Side-chain replacements in a nanobody against a family 2 glycosyltransferase

The target is a glycosyltransferase family 2 protein from Gammaproteobacteria.

Target sequence: MKNYNALVSIIMPAYNAEETIRESIDSVIAQEYDSWELLVVDDGSTDNTKHIIESYQSSVITLLSNQYVKGAAGARRTAIESANGRYVAFLDSDDIWEPAKLKKQLAYMNSTGADFVYSDYSTFQDSVSNVKSIVSACNKLSYEDLIKNCMIGCLTVVLDKTAFDDFEFPITPKEDYAFWLKLLRQTDFAYKVPNTTSYYRLSDDSLSGNKIKEIKKQWFVIRKVEKTPLLKSLYCMLFYSFYGFFKHYISTRNGSNKKQSK

Starting nanobody, numbered sequentially along the chain: EVQLVESGGGLVQTGDSLRLSCAASGSISDFYKVAWFRQAPGKQRELVARVLSDGSTYYADFAKVRFTISRDTAKQTVYLQMSSLRPEDTAVYYCAVVSEYRLYWGQGTQVTVSS

In silico complex, binder last:
Amino acid sequence: MKNYNALVSIIMPAYNAEETIRESIDSVIAQEYDSWELLVVDDGSTDNTKHIIESYQSSVITLLSNQYVKGAAGARRTAIESANGRYVAFLDSDDIWEPAKLKKQLAYMNSTGADFVYSDYSTFQDSVSNVKSIVSACNKLSYEDLIKNCMIGCLTVVLDKTAFDDFEFPITPKEDYAFWLKLLRQTDFAYKVPNTTSYYRLSDDSLSGNKIKEIKKQWFVIRKVEKTPLLKSLYCMLFYSFYGFFKHYISTRNGSNKKQSK
Amino acid sequence: EVQLVESGGGLVQTGDSLRLSCAASGSISDFYKVAWFRQAPGKQRELVARVLSDGSTYYADFAKVRFTISRDTAKQTVYLQMSSLRPEDTAVYYCAVVSEYRLYWGQGTQVTVSS
């Protein structure tokens, strides 16, 4: 920890996550970086999720109730509004970080001046020892790159909140994608950290995604949220569709069946 | 599977010293992070100190001067040397170890410091 002890606020939406949330919270406690707070937003769980969170009895783990519409967007907005950290990071209640994730990513940000970082991530089933694929991202992303095609794994992102004037989390379909676009209007690039330190849990839902619905969500964000002119929106959708087909084809050849977005 | 066994707790008087030990057993040979936490009656659990695989240490403010964490990698054992104990140090002390991306907790050892 050379040049910083700045607080990282970790955003964790939770809904009926009793089977996975302990592993996810434990991966935060296991971080080599010590200066963090974990904001867990319960979205109306009916199982043991809230009990598990409360059982930690930790001064750095806060249980919140979603203050907005049901879903990850409302939960993430609730947590961000309560965040006290200079840095913001995201971890869903079924995903896992390696112990070195925050330390490595913050060291990169401090040495390079980057204010928006992300990485590749691994997918797994059952246990992190059972890795199914590595989802690769572009090395550097501008707004123009992201609005056409490239993807950022939410669980991999660390943001320097002080670099951004508008940090309000959007309530919209593909809320994380919409948020990255908003931030990239305020900074030149997002930068990929070279280490793969995040694990995305596969489920039956994630293995059977609906491509038509994802295309409609993409169009909505480009057209309605970003208000991109019609001709440019069609152009971006052509790149999105072509890249999605190409990445699926390559992933199928390498044994992966899942698109990168979560 | 990792099992953690804490030892060295007990009843002591203000100003005394104690050395807590945490021995790991099972099939584990490497630790990414080893830490001591404590939980006083009616309080939330708090970090006391931790040591990383590269030997770097971190201490809570209340522990910086009076406590020393160390590890014996060959024995898979970590120690917390506590000196100049005070009644506010009364708590259950927990060992925690990170190995193979998993966090393991010990059962805790009681430290009681009388005035």
């Amino acid at each position: 920890m050379k040049n910083y002890n700045a607080l990282v606020s970790i955003i964790m939406p939770a809904y009926n996550a009793e089977e996975t949330i302990r592993e996810s919270i434990d991966s935060v406690i296991a971080q080599e970086y010590d200066s963090w707070e974990l904001l867990v937003v319960d979205d109306g769980s009916t199982d043991n999720t809230k009990h598990i969170i409360e059982s930690y009895q930790s001064s750095v783990i806060t249980l919140l109730s979603n203050q907005y519409v049901k879903g990850a967007a409302g939960a993430r907005r609730t947590a961000i509004e309560s965040a006290n950290g200079r840095y913001v990071a995201f971890l869903d209640s079924d995903d896992i970080w390696e112990p070195a994730k925050l330390k490595k990513q913050l060291a990169y940000m401090n040495s390079t001046g980057a204010d928006f970082v992300y990485s590749d991530y691994s997918t797994f089933q059952d246990s992190v020892s059972n890795v199914k694929s590595i989802v690769s991202a572009c090395n550097k992303l501008s707004y123009e790159d992201l609005i056409k095609n490239c993807m950022i794994g939410c669980l991999t992102v660390v943001l320097d909140k002080t670099a951004f004037d508008d940090f309000e989390f959007p309530i919209t379909p593909k809320e994380d994608y919409a948020f990255w676009l908003k931030l990239l209007r305020q900074t030149d690039f997002a930068y990929k950290v070279p280490n793969t330190t995040s694990y995305y849990r596969l489920s039956d839902d994630s293995l059977s995604g609906n491509k038509i619905k994802e295309i409609k969500k993409q169009w909505f964000v480009i057209r309605k949220v970003e208000k991109t002119p019609l001709l440019k929106s069609l152009y971006c959708m052509l790149f999105y569709s072509f890249y999605g087909f190409f990445k699926h084809y390559i992933s199928t050849r390498n044994g992966s069946n899942k698109k990168q977005s979560k | 599977e990792v099992q953690l066994v804490e030892s060295g707790g007990g009843l002591v008087q203000t100003g005394d010293s104690l050395r807590l030990s945490c021995a790991a057993s099972g099939s584990i040979s490497d630790f990414y992070k080893v830490a001591w936490f404590r939980q006083a009656p009616g309080k939330q659990r708090e970090l006391v100190a931790r040591v990383l695989s590269d030997g770097s240490t971190y201490y809570a403010d209340f522990a910086k001067v009076r406590f020393t964490i160390s590890r014996d990698t060959a024995k898979q054992t970590v120690y917390l040397q506590m000196s100049s104990l005070r009644p506010e140090d009364t708590a259950v002390y927990y060992c925690a170890v990170v190995s193979e991306y998993r966090l393991y907790w010990g059962q805790g050892t009681q430290v009681t410091v009388s005035s």

All structures and outcomes here are computed predictions, not experimental measurements.

Variant 1. Is Tyr101→Arg in the starting nanobody, the first template, likely to harm binding? Prediction: yes, severely. Tyr101, in the CDR3 loop, rests against the target's Glu98, Pro99 and Val128, whereas the arginine variant has no reliable modelled position on the target. Arginine could in principle pair with Glu98, but the nonpolar proline and valine probably suit an aromatic ring better than a flexible, charged chain. The template keeps Tyr101.

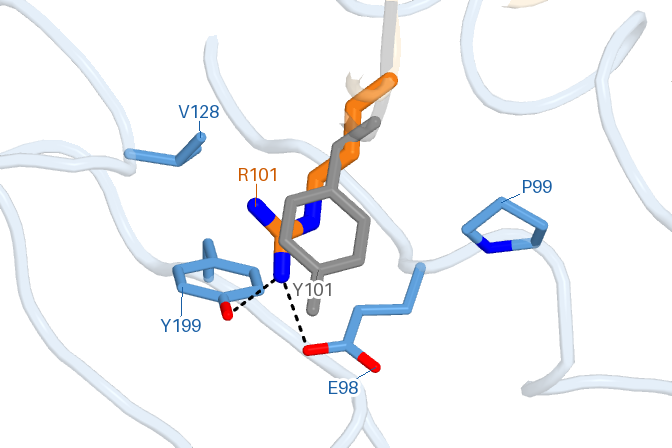
Tyr101→Arg, with the old side chain in gray, the new one in orange, and target residues Glu98, Pro99, Val128 and Tyr199 in blue. The close-ups each come from a single predicted structure, whose polar contacts are dashed; the discussion ignores those that don't recur across predictions.

Variant 2. Is Tyr58→Asp bad news for binding? Prediction: yes, very bad news. In the template, Tyr58 of CDR2 lies against the target's Asp34. After the replacement, no dependable complex emerges. Aspartate removes the ring and would bring one negative charge close to another, and either could explain the loss. The template is unchanged.

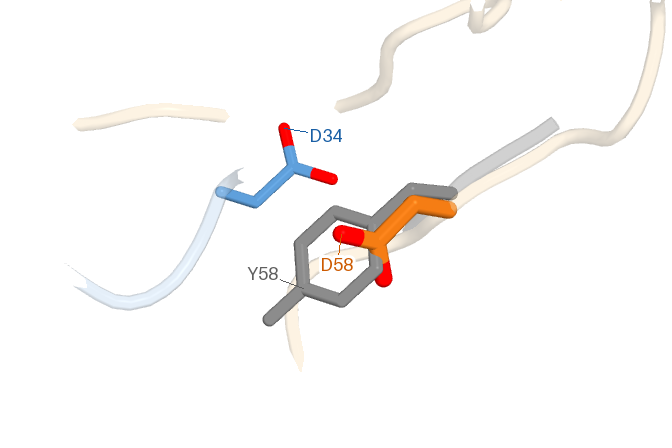
Tyr58→Asp, overlaid on the earlier pose, beside target Asp34.

Variant 3. Will the target be bound less tightly after Lys33→Met + Asp54→Ala? Prediction: yes, far less tightly. Lys33 in CDR1 donates hydrogen bonds to the backbone of target Ile29 and Gln31 and forms a salt bridge with target Asp34. Asp54 in CDR2 pairs with target Lys103. Neither nonpolar replacement can make such bonds, and the binder's placement becomes uncertain. The cost cannot be divided between the two, and both are dropped.

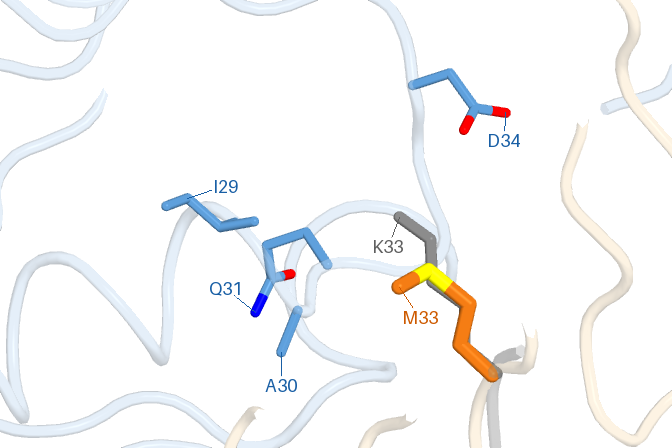
Lys33→Met, overlaid on the earlier pose, with target Ile29, Ala30, Gln31 and Asp34.

Variant 4. Is Leu52→Phe + Leu103→Phe likely to be harmful to binding? Prediction: yes, very harmful. Leu52 in CDR2 sits against target Glu32, and Leu103 in CDR3 against Asp26 and Ile29 on a target helix. With both phenylalanines, the binder has no well-defined fit. The positions stay hydrophobic, so size or shape is the likelier problem, though this pair does not show where. Both leucines stay.

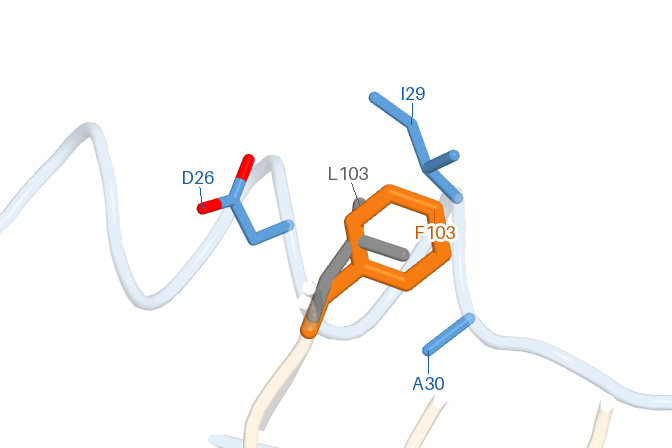
Leu103→Phe, overlaid on the earlier pose, with target Asp26, Ile29 and Ala30.

Variant 5. Would Arg50→Ile + Tyr101→His be bad news for binding? Prediction: yes, very bad news. Arg50 in CDR2 forms a salt bridge with target Asp34, which isoleucine cannot do. Histidine offers target Glu98, Pro99 and Val128 a smaller, more polar ring than tyrosine does. Either change might be why no convincing complex is found, and neither is kept.

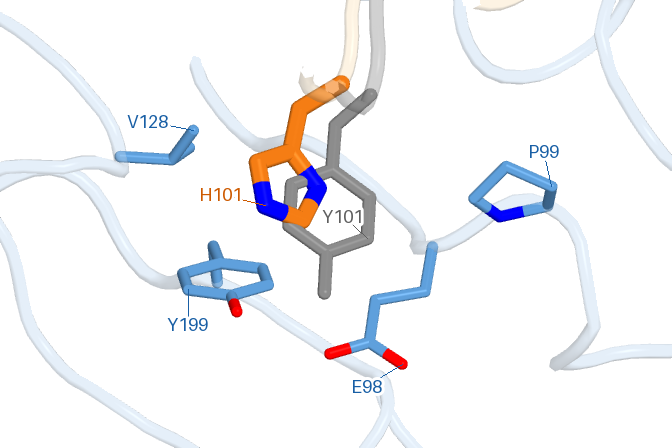
Tyr101→His, overlaid on the earlier pose, with target Glu98, Pro99, Val128 and Tyr199.

Variant 6. Will the target be held less tightly after Leu52→His + Tyr101→Val? Prediction: yes, much less tightly. A polar ring replaces the leucine next to target Glu32, and valine is probably too short to cover target Glu98, Pro99 and Val128 as tyrosine does. The modelled arrangement is too uncertain to show new contacts or single out either replacement. The template stands.

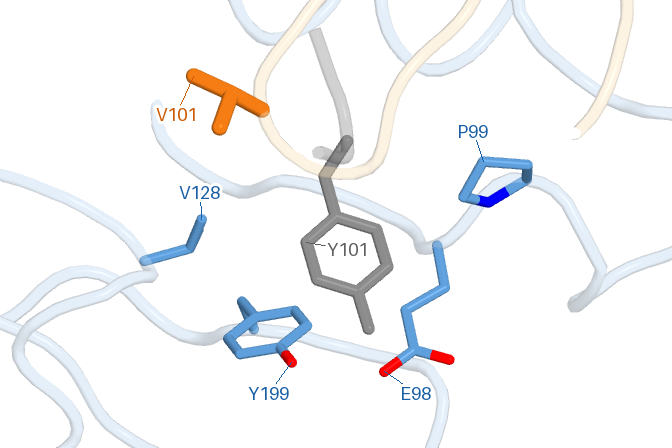
Tyr101→Val, overlaid on the earlier pose, with target Glu98, Pro99, Val128 and Tyr199.

Variant 7. Is Tyr101→Trp likely to harm binding? Prediction: no, it is likely beneficial. Tryptophan keeps the tyrosine's contacts with target Glu98, Pro99 and Val128 and also reaches Tyr199 on a target strand. Its larger, two-ring side chain presumably buries more of this partly nonpolar patch. This variant becomes the template.

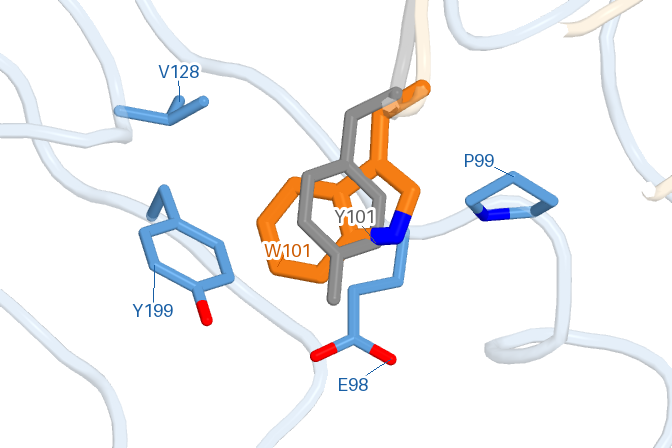
Tyr101→Trp among target Glu98, Pro99, Val128 and Tyr199.

Variant 8. Is Val98→Ile + Arg102→Gln bad news for binding? Prediction: yes, very bad news. In the template's CDR3, Val98 nestles against target Ala30, while Arg102 only grazes target Ser127. The variant cannot be placed on the target with any certainty. Isoleucine's extra carbon may crowd Ala30, or the lost charge may matter, but these modest contacts do not clearly explain so large a drop. Neither replacement is carried forward.

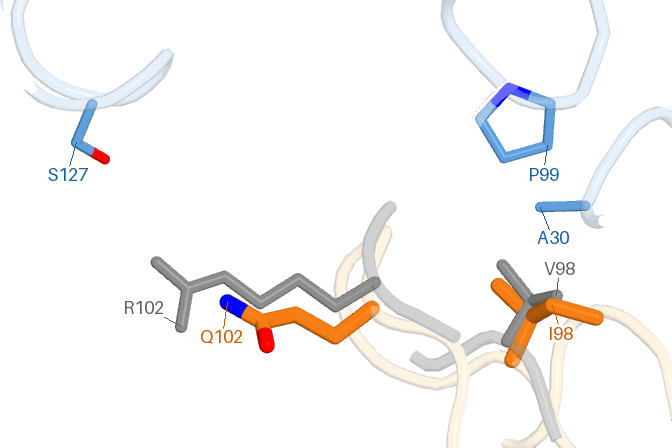
Val98→Ile + Arg102→Gln with target Ala30, Pro99 and Ser127.

Variant 9. Will the target be bound less tightly after Leu52→Arg + Trp101→Lys? Prediction: yes, far less tightly. Leu52 touches target Glu32, and Trp101 covers target Glu98, Pro99, Val128 and Tyr199. Positive charges near two glutamates look attractive, yet no trustworthy binding mode results. This suggests that, at one position at least, close packing matters more than opposite charge. The template keeps Leu52 and Trp101.

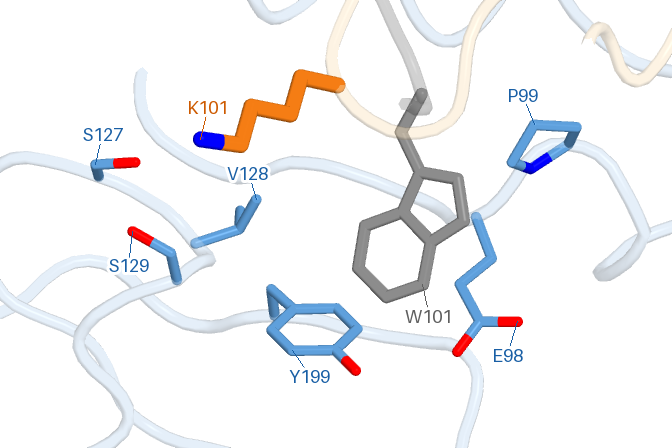
Trp101→Lys, overlaid on the earlier pose, with target residues including Glu98, Pro99, Val128 and Tyr199.

Variant 10. Is Leu52→His on its own likely to be harmful to binding? Prediction: yes, very harmful. Leucine's contact with target Glu32 gives way to a complex with no settled geometry. This replacement, paired with another in variant 6, is therefore damaging by itself. Leucine may fit along the glutamate's nonpolar stem in a way that a flat, rigid ring cannot. The template is unchanged.

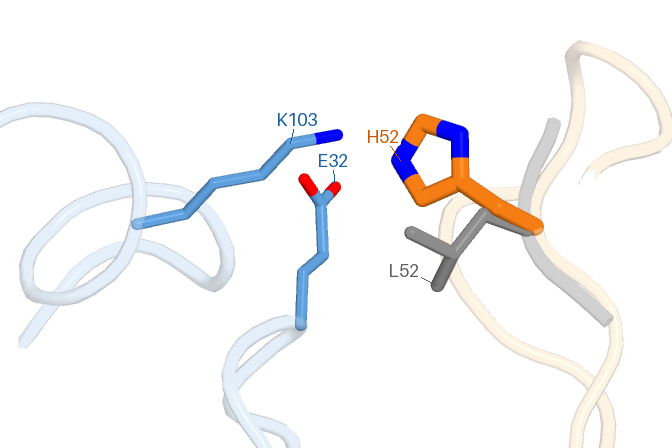
Leu52→His, overlaid on the earlier pose, with target Glu32 and Lys103.

Variant 11. Would Leu52→Asp + Tyr58→Ile be bad news for binding? Prediction: yes, very bad news. These CDR2 residues lie against target Glu32 and Asp34 respectively, and without them the binder's orientation is unresolved. Aspartate may be repelled by this acidic loop, and isoleucine lacks tyrosine's broad face. Their effects cannot be separated here, and both are discarded.

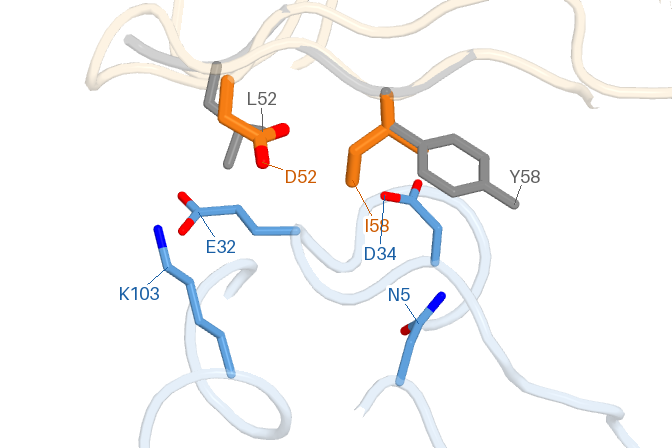
Leu52→Asp + Tyr58→Ile, overlaid on the earlier pose, with target Asn5, Glu32, Asp34 and Lys103.

Variant 12. Will the target be held less tightly after Tyr58→Asn? Prediction: yes, much less tightly. The ring that leans on target Asp34 is gone, and no reliable interface is modelled. Asparagine is neutral, so charge repulsion cannot account for both this result and variant 2. Loss of the large aromatic side chain is the likelier common cause. Tyr58 stays.

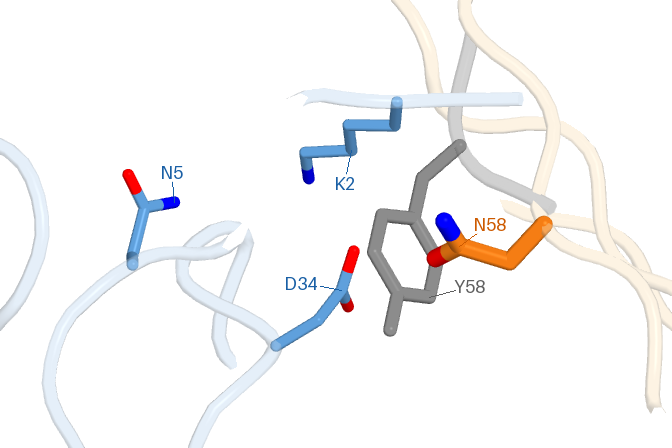
Tyr58→Asn with target Lys2, Asn5 and Asp34.

Variant 13. Is Leu103→Val likely to harm binding? Prediction: no, it is likely to help. Like leucine, valine touches target Asp26 and Ile29, and its backbone now also forms a hydrogen bond to Asp26. The shorter side chain may let the main chain approach the helix. The gain comes even though the binder's framework residue Gln44 loses a hydrogen bond to the backbone of target Ser58. The template now carries Trp101 and Val103.

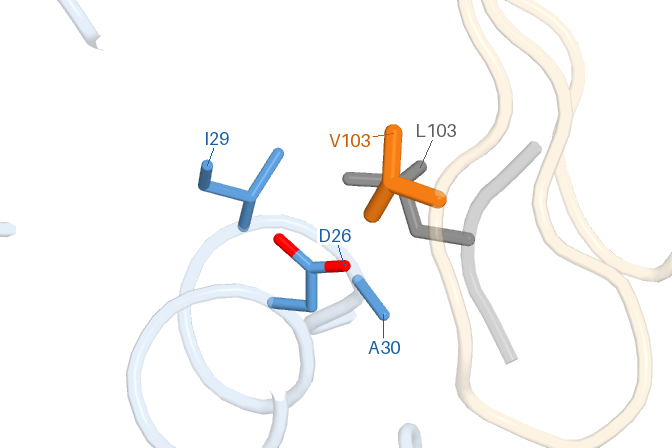
Leu103→Val with target Asp26, Ile29 and Ala30.

Variant 14. Is Leu52→Phe on its own bad news for binding? Prediction: yes, very bad news. Leucine fits against target Glu32, while phenylalanine leaves the binder without a credible docking position. Hydrophobicity is apparently not enough here, and leucine's size and branched shape seem to matter. This replacement could also account for variant 4, leaving the effect of Phe103 unknown. The template keeps Leu52.

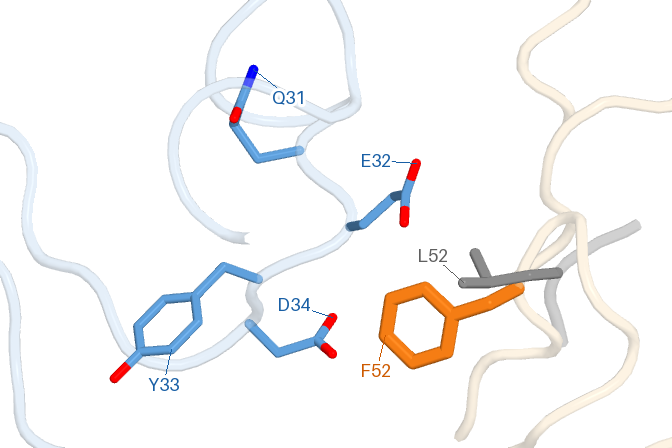
Leu52→Phe, overlaid on the earlier pose, with target Gln31, Glu32, Tyr33 and Asp34.

Variant 15. Will the target be bound less tightly after Tyr32→Ser + Val103→Leu? Prediction: no, more tightly. Tyr32 in CDR1 rests on target Pro99, whereas serine only brushes target Glu32 and Pro99. The restored Leu103 still contacts target Asp26 and Ile29 but lacks valine's backbone hydrogen bond. Elsewhere, binder Asp54 regains the salt bridge to target Lys103 seen in the starting design. This variant differs from variant 7 only by Ser32 and ranks above it, so the credit for that gain goes to serine, whose small size perhaps lets the neighbouring loops settle better. Both replacements enter the template.

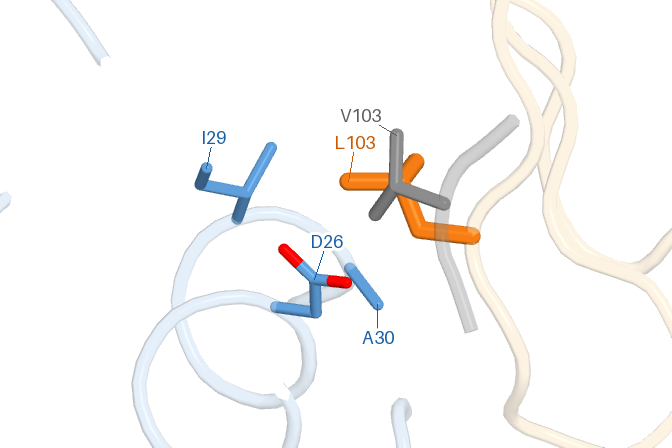
Val103→Leu with target Asp26, Ile29 and Ala30.

The best design overall is variant 15. It differs from the start by Tyr32→Ser + Tyr101→Trp and is predicted to bind far better.

Its sequence: EVQLVESGGGLVQTGDSLRLSCAASGSISDFSKVAWFRQAPGKQRELVARVLSDGSTYYADFAKVRFTISRDTAKQTVYLQMSSLRPEDTAVYYCAVVSEWRLYWGQGTQVTVSS

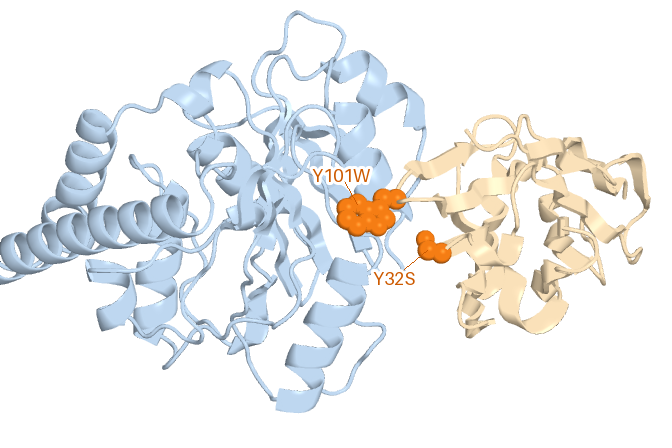
The whole final complex, with the target in pale blue, the binder in pale orange, and the side chains changed by Tyr32→Ser + Tyr101→Trp as orange spheres.

What does this target want from a binder? In CDR3, the predictions favor a large aromatic residue at position 101, with tryptophan the best tried, covering target Glu98, Pro99, Val128 and Tyr199. Aliphatic side chains meet the target helix: Val98 on Ala30, and leucine or valine at 103 on Asp26 and Ile29. Valine is the better of the two alongside binder Tyr32, but is untested with the favored Ser32.

Around the target's acidic loop, the predictions favor keeping the binder's Leu52 against Glu32, its Tyr58 against Asp34, and its positively charged Arg50 paired with Asp34. In the final model, binder Lys33 hydrogen-bonds to the backbone of target Ile29 and Gln31, and binder Asp54 pairs with target Lys103, although these three charged residues are tested only in double replacements. The framework's Gln39, Gln44 and Arg45, never varied, meet the target loop from Gln57 to Ser59.

The predictions disfavor trading the ring at binder position 101 for a positive charge, shrinking Tyr58 to a small polar residue, and putting a ring at position 52. Where a binder side chain already packs against an acidic target residue, they favor preserving that fit over replacing it with an opposite charge.